Scientist: The target is a carrier domain-containing protein from Streptomyces.

Target sequence: MQKNAGAEATTLPWLQTTVREVLQLAESEEVAARTLRELAATSLQTVGVQYRILRESAVQVEMSELIGDTTVAELAALIDGRRQSAA

Starting nanobody, numbered sequentially: QLQLVETGGGLVKPGGSLRLSCVVSGFTSGDYFMAWVRQAPGKELEWVSSIDQEYDVIYYEDSVKGRFTISTDNAKNTLYLQMSSLKPEDTAVYYCARFDFSEHGGLVLHWGQGTQVTVSS

Colleague: All structures and binding effects here are computed, not measured.

Scientist: What do V57->A and L109->I do to the nanobody in the first trial?

Colleague: Predicted affinity rises, and this becomes the working design. In CDR2, the smaller A57 still touches target Q60 but loses L54, while I109 in CDR3 meets target L44 just as leucine does. Binder K65 also loses its salt bridge to target E62. These contacts don't explain the gain, and neither mutation can be credited alone.

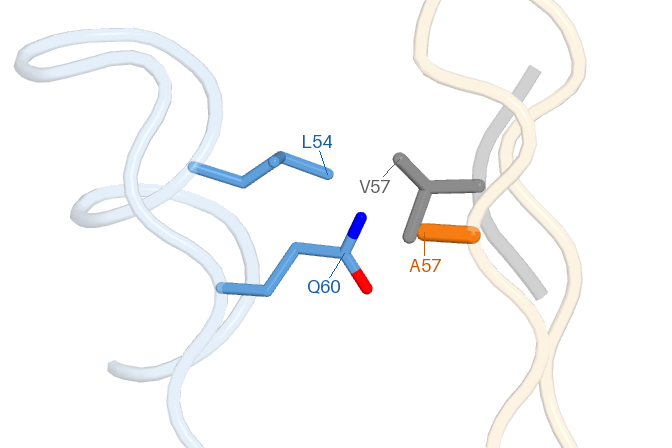
V57->A beside target L54 and Q60, with the old side chain gray, the new one orange and target residues blue. Throughout, dashed lines are the polar contacts of just the one model drawn; some don't hold up in repeat predictions, and the text doesn't count them.

Scientist: What about F101->E in CDR3?

Colleague: The predicted effect is negative, so F101 stays. Its ring lies against target G48, Y51 and R52. Glutamate gains a salt bridge to R52 and a backbone hydrogen bond to Y51, but gives up G48 and approaches the like charge of target E56. In this design, the trade apparently doesn't pay.

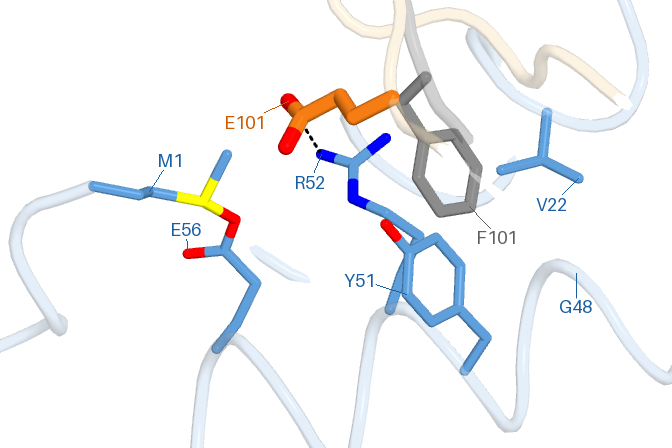
F101->E with target G48, Y51, R52 and E56.

Scientist: And D56->N in CDR2 with G105->R in CDR3?

Colleague: The pair is predicted to impair binding. R105 reaches target E21, but glycine's backbone hydrogen bond to target R52 disappears, as does the faint contact between binder position 56 and target Q60. The lost hydrogen bond may matter, though either mutation could be responsible.

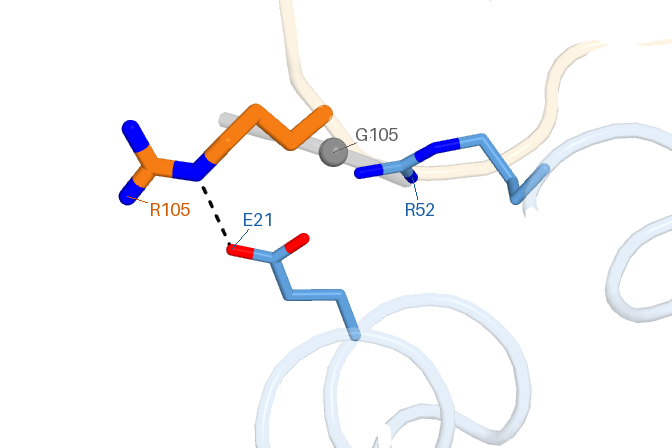
G105->R with target E21 and R52.

Scientist: Suppose the adjacent glycines both change, G105->W and G106->N.

Colleague: Computed binding goes down sharply. W105 rests against target E21 and R52, again without the backbone hydrogen bond, and position 106 grazes target Q24 instead of E21. Binder L45 also loses target L44. Glycine allows backbone shapes that other residues resist, and this loop may need them.

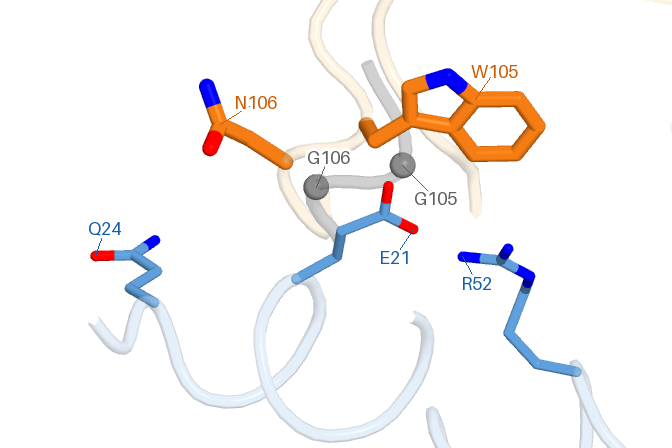
G105->W and G106->N with target E21, Q24 and R52.

Scientist: How does Y59->E in CDR2 fare alongside F101->Y?

Colleague: That is computed to be strongly unfavorable. Position 59 swaps ring packing on target Q50 for hydrogen bonds to Q50 and the M63 backbone, and puts a negative charge beside target E62. Y101 hydrogen-bonds to target E56 but leaves G48 and Y51, while binder V37 and L45 lose target L44. Repulsion and lost packing plausibly outweigh the new bonds.

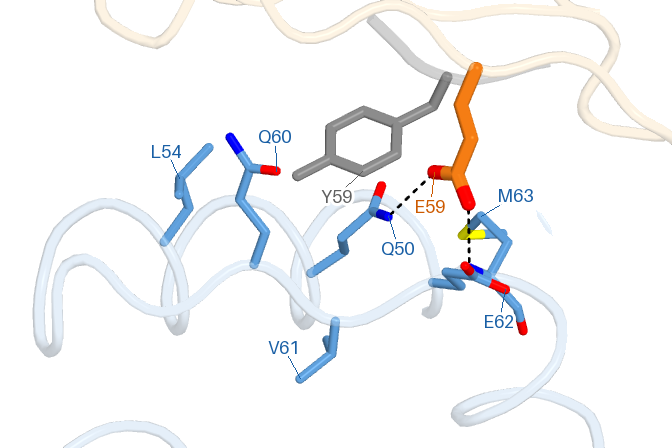
Y59->E with target Q50, E62 and M63.

Scientist: What does F101->D do alone?

Colleague: Predicted affinity is about unchanged, and the working design keeps F101. Aspartate loses target G48, but touches and hydrogen-bonds to Y51 and forms a salt bridge with R52. Those polar contacts seem to make up for the missing ring.

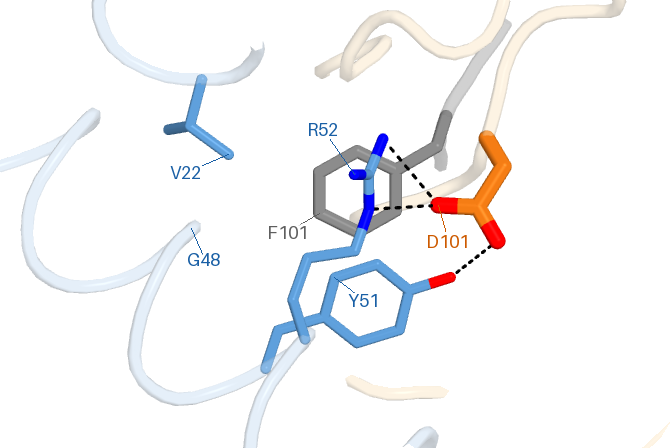
F101->D with target G48, Y51 and R52.

Scientist: And a trial combining D100->N with F101->P?

Colleague: Predicted affinity falls steeply. Binder position 100 only brushes target Y51 either way. Proline reduces the ring's contacts with target G48, Y51 and R52 to a glancing touch on Y51, and binder V37 and L45 lose target L44. Unlike aspartate, proline offers no salt bridge in return, and its rigidity may distort CDR3.

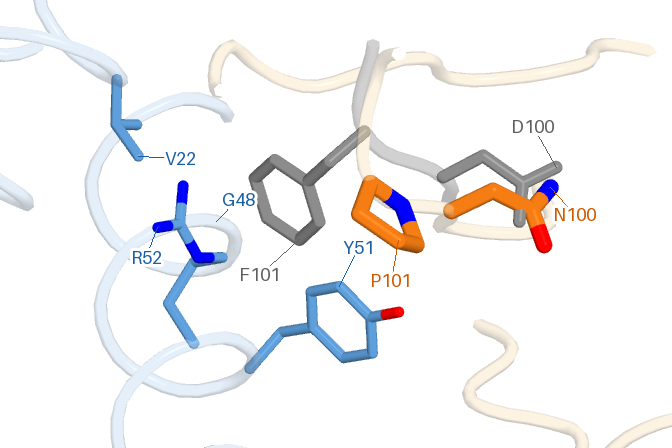
D100->N and F101->P with target G48, Y51 and R52.

Scientist: What happens with Y59->Q and the reversal I109->L?

Colleague: The predicted effect is strongly negative. Q59 hydrogen-bonds to the target backbone at V61 and M63 instead of lying against Q50. L109 still meets target L44, but binder W111 no longer does. Lost packing at either site could contribute.

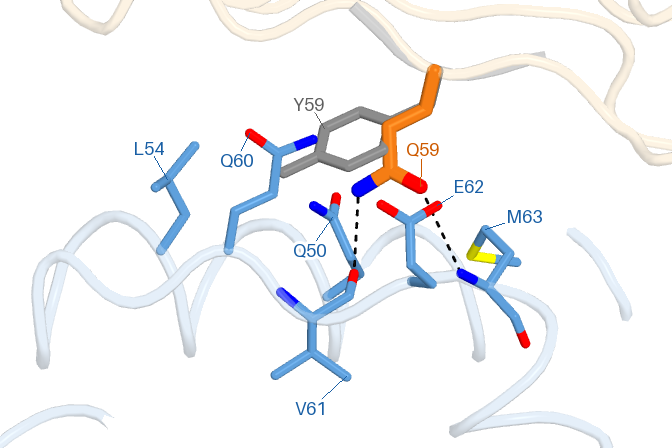
Y59->Q with target Q50, V61 and M63.

Scientist: What about F101->Y by itself?

Colleague: Computed binding goes down. Tyrosine keeps target Y51 and R52 and adds hydrogen bonds to R52 and E56, but loses G48. Its hydroxyl may not repay the cost of shedding water. The drop is smaller than with Y59->E included, suggesting that Y59->E carries its own penalty in that pair.

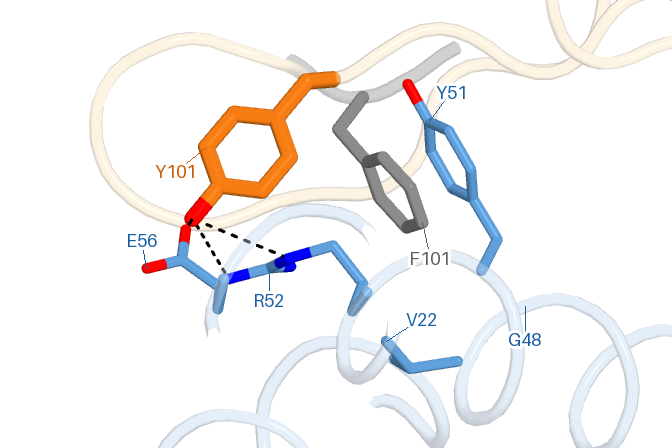
F101->Y with target G48, Y51, R52 and E56.

Scientist: How do S29->V in CDR1 and Y59->F fare together?

Colleague: They are predicted to improve binding, and both enter the working design. F59 keeps a ring against target Q50 and also reaches Q60. Binder A57 now touches target L54, and binder K65 regains its salt bridge to target E62. Position 29 has no stable target contact before or after, so any effect there is presumably indirect.

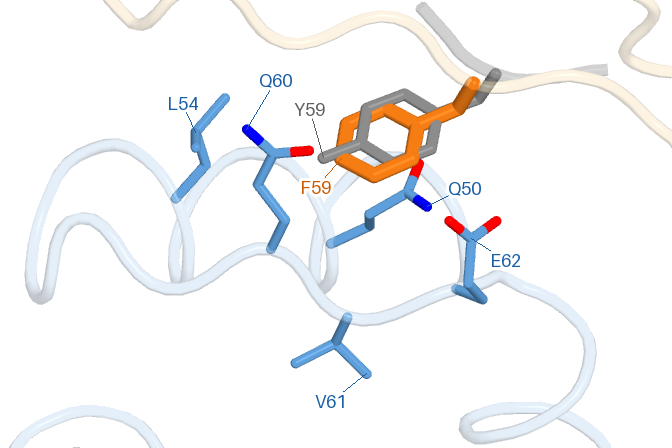
Y59->F with target Q50, L54, Q60 and E62.

Scientist: Suppose CDR2 takes A57->P and F59->P.

Colleague: Computed binding goes down a long way. P57 loses target L54 and scarcely reaches Q60, while P59 loses both Q50 and Q60. The salt bridges from binder E54 to target R55 and binder K65 to target E62 also vanish. Prolines restrict the backbone and cannot donate its usual hydrogen bond, so they may disturb this whole stretch.

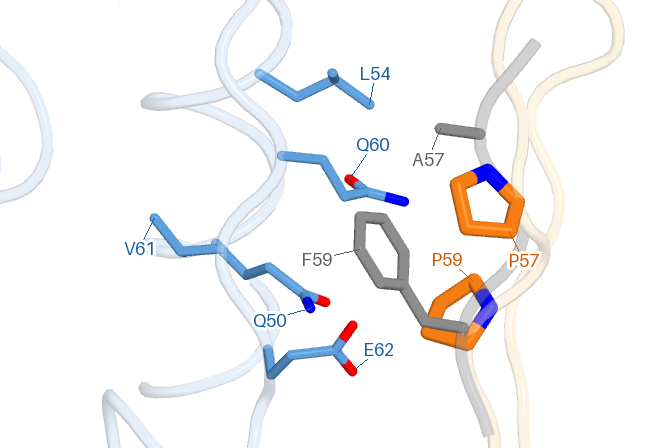
A57->P and F59->P with target Q50, L54 and Q60.

Scientist: And F33->L in CDR1 with A57->R?

Colleague: The combination is computed to be unfavorable. F33 spans target V47, Y51 and L54, whereas leucine holds only Y51. R57 keeps alanine's contacts and adds a hydrogen bond to target Q60, but binder K65 loses its salt bridge. Poorer coverage of the hydrophobic patch is a plausible cause, although arginine may share the blame.

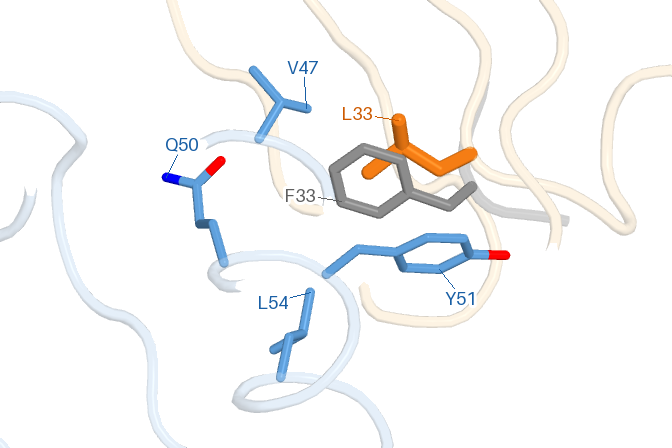
F33->L with target V47, Y51 and L54.

Scientist: What does the reversal F59->Y do?

Colleague: Computed binding stays about level, and F59 remains. Tyrosine keeps target Q50 and loses Q60, so either ring seems acceptable. That cautions against crediting the earlier gain to Y59->F alone, since S29->V may contribute.

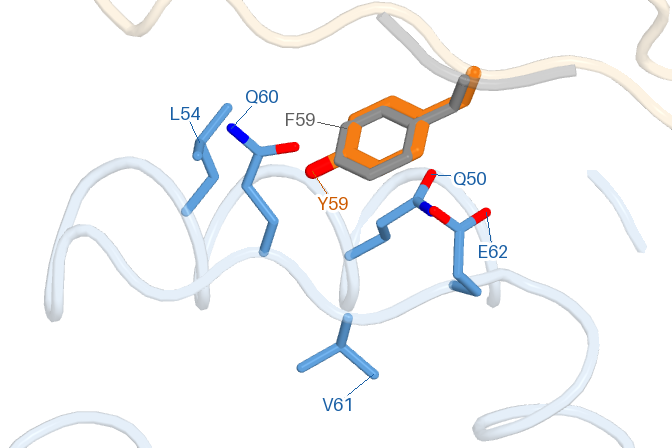
F59->Y with target Q50 and Q60.

Scientist: What about F101->E on the present working design?

Colleague: Predicted affinity rises this time, and E101 is carried forward. As before, it trades the ring's packing on target G48 and Y51 for a backbone hydrogen bond to Y51 and a salt bridge to R52, with target E56 close by. Binder F99 again picks up G48. Binder Y55 gains a backbone hydrogen bond to target Q60, and binder F59 reaches target E62 as K65 lets go of it. The two backgrounds differ only at binder positions 29 and 59, so context seems to matter, but glutamate's own contacts don't explain the opposite outcomes.

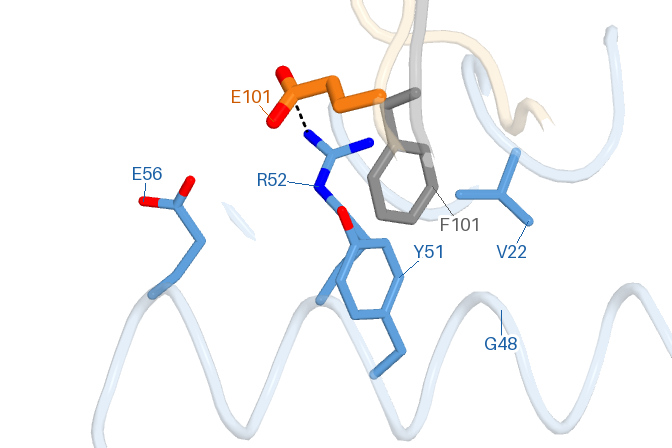
F101->E with target G48, Y51, R52 and E56.

Scientist: How about F33->I with F59->L?

Colleague: They are predicted to impair binding severely. I33 keeps target Y51 but loses V47 and L54. L59 keeps target Q50 and gains Y51, but loses Q60 and E62. Binder D31 and Y55 also lose hydrogen bonds to target R55. Both replacements are hydrophobic, which suggests that ring size and shape matter at one or both positions.

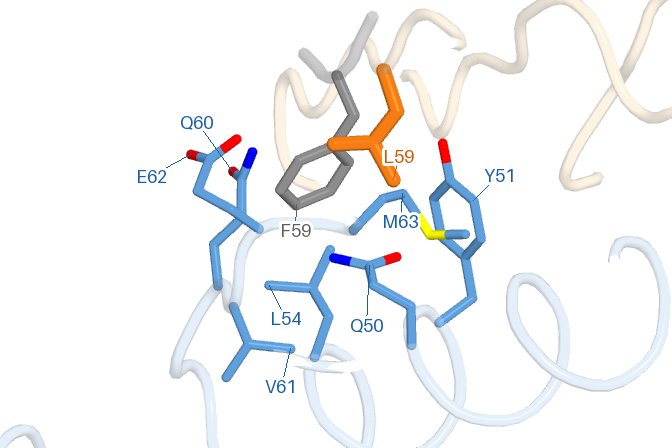
F59->L with target Q50, Y51, Q60 and E62.

Scientist: And F33->Y with D56->Y?

Colleague: The predicted effect is roughly neutral, so neither is kept. Y33 preserves the ring's contacts with target V47, Y51 and L54 and adds a hydrogen bond to Q50. Y56 retains the backbone hydrogen bond to target Q60, while binder Y55 loses its own. With the packing intact, the gained and lost bonds may simply balance.

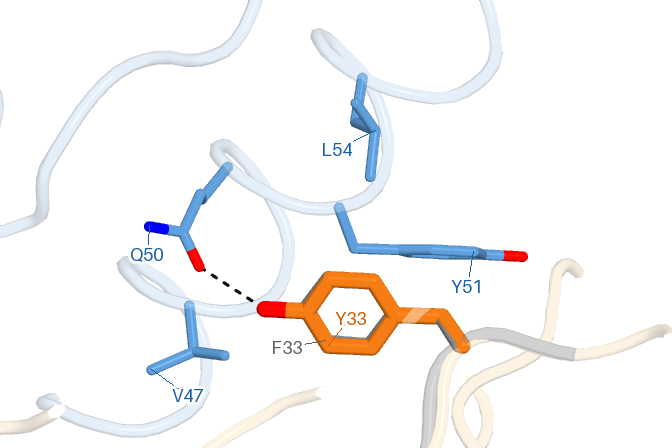
F33->Y with target V47, Q50, Y51 and L54.

Scientist: Which design ranks best overall?

Colleague: The one carrying S29->V, V57->A, Y59->F, F101->E and L109->I, whose predicted binding is far better than the starting design's.

Its sequence: QLQLVETGGGLVKPGGSLRLSCVVSGFTVGDYFMAWVRQAPGKELEWVSSIDQEYDAIFYEDSVKGRFTISTDNAKNTLYLQMSSLKPEDTAVYYCARFDESEHGGLVIHWGQGTQVTVSS

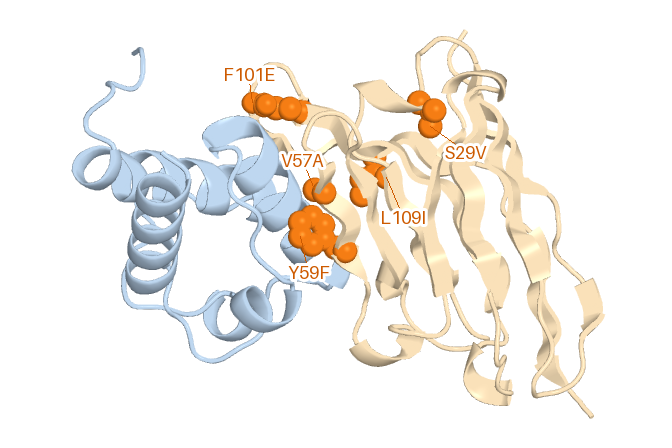
The final complex, with the target pale blue, the binder pale orange and side chains that differ from the start as orange spheres.

Scientist: So what does this target want from a binder?

Colleague: The predictions favor hydrophobic cover for its helical surface. In the confidently modelled final interface, binder V37, L45, I109 and W111 surround target L44, while binder F33, W47, F99 and L107 together cover target V47, G48 and Y51. Aromatic rings are favored at binder positions 33 and 59, with phenylalanine and tyrosine faring similarly.

Around that core, acidic side chains meet the target's arginines: binder D52 and E54 pair with R55, and binder E101 with R52, though glutamate beats phenylalanine there in only one of two backgrounds. Binder Y55 adds packing on target L54, R55 and A58.

The predictions also favor keeping the binder's glycines at 105 and 106. They argue against prolines at 57, 59 and 101, non-aromatic residues at 33 and 59, and giving up packing merely to add hydrogen bonds. Most of those warnings come from paired mutations, so they are less certain for any single position.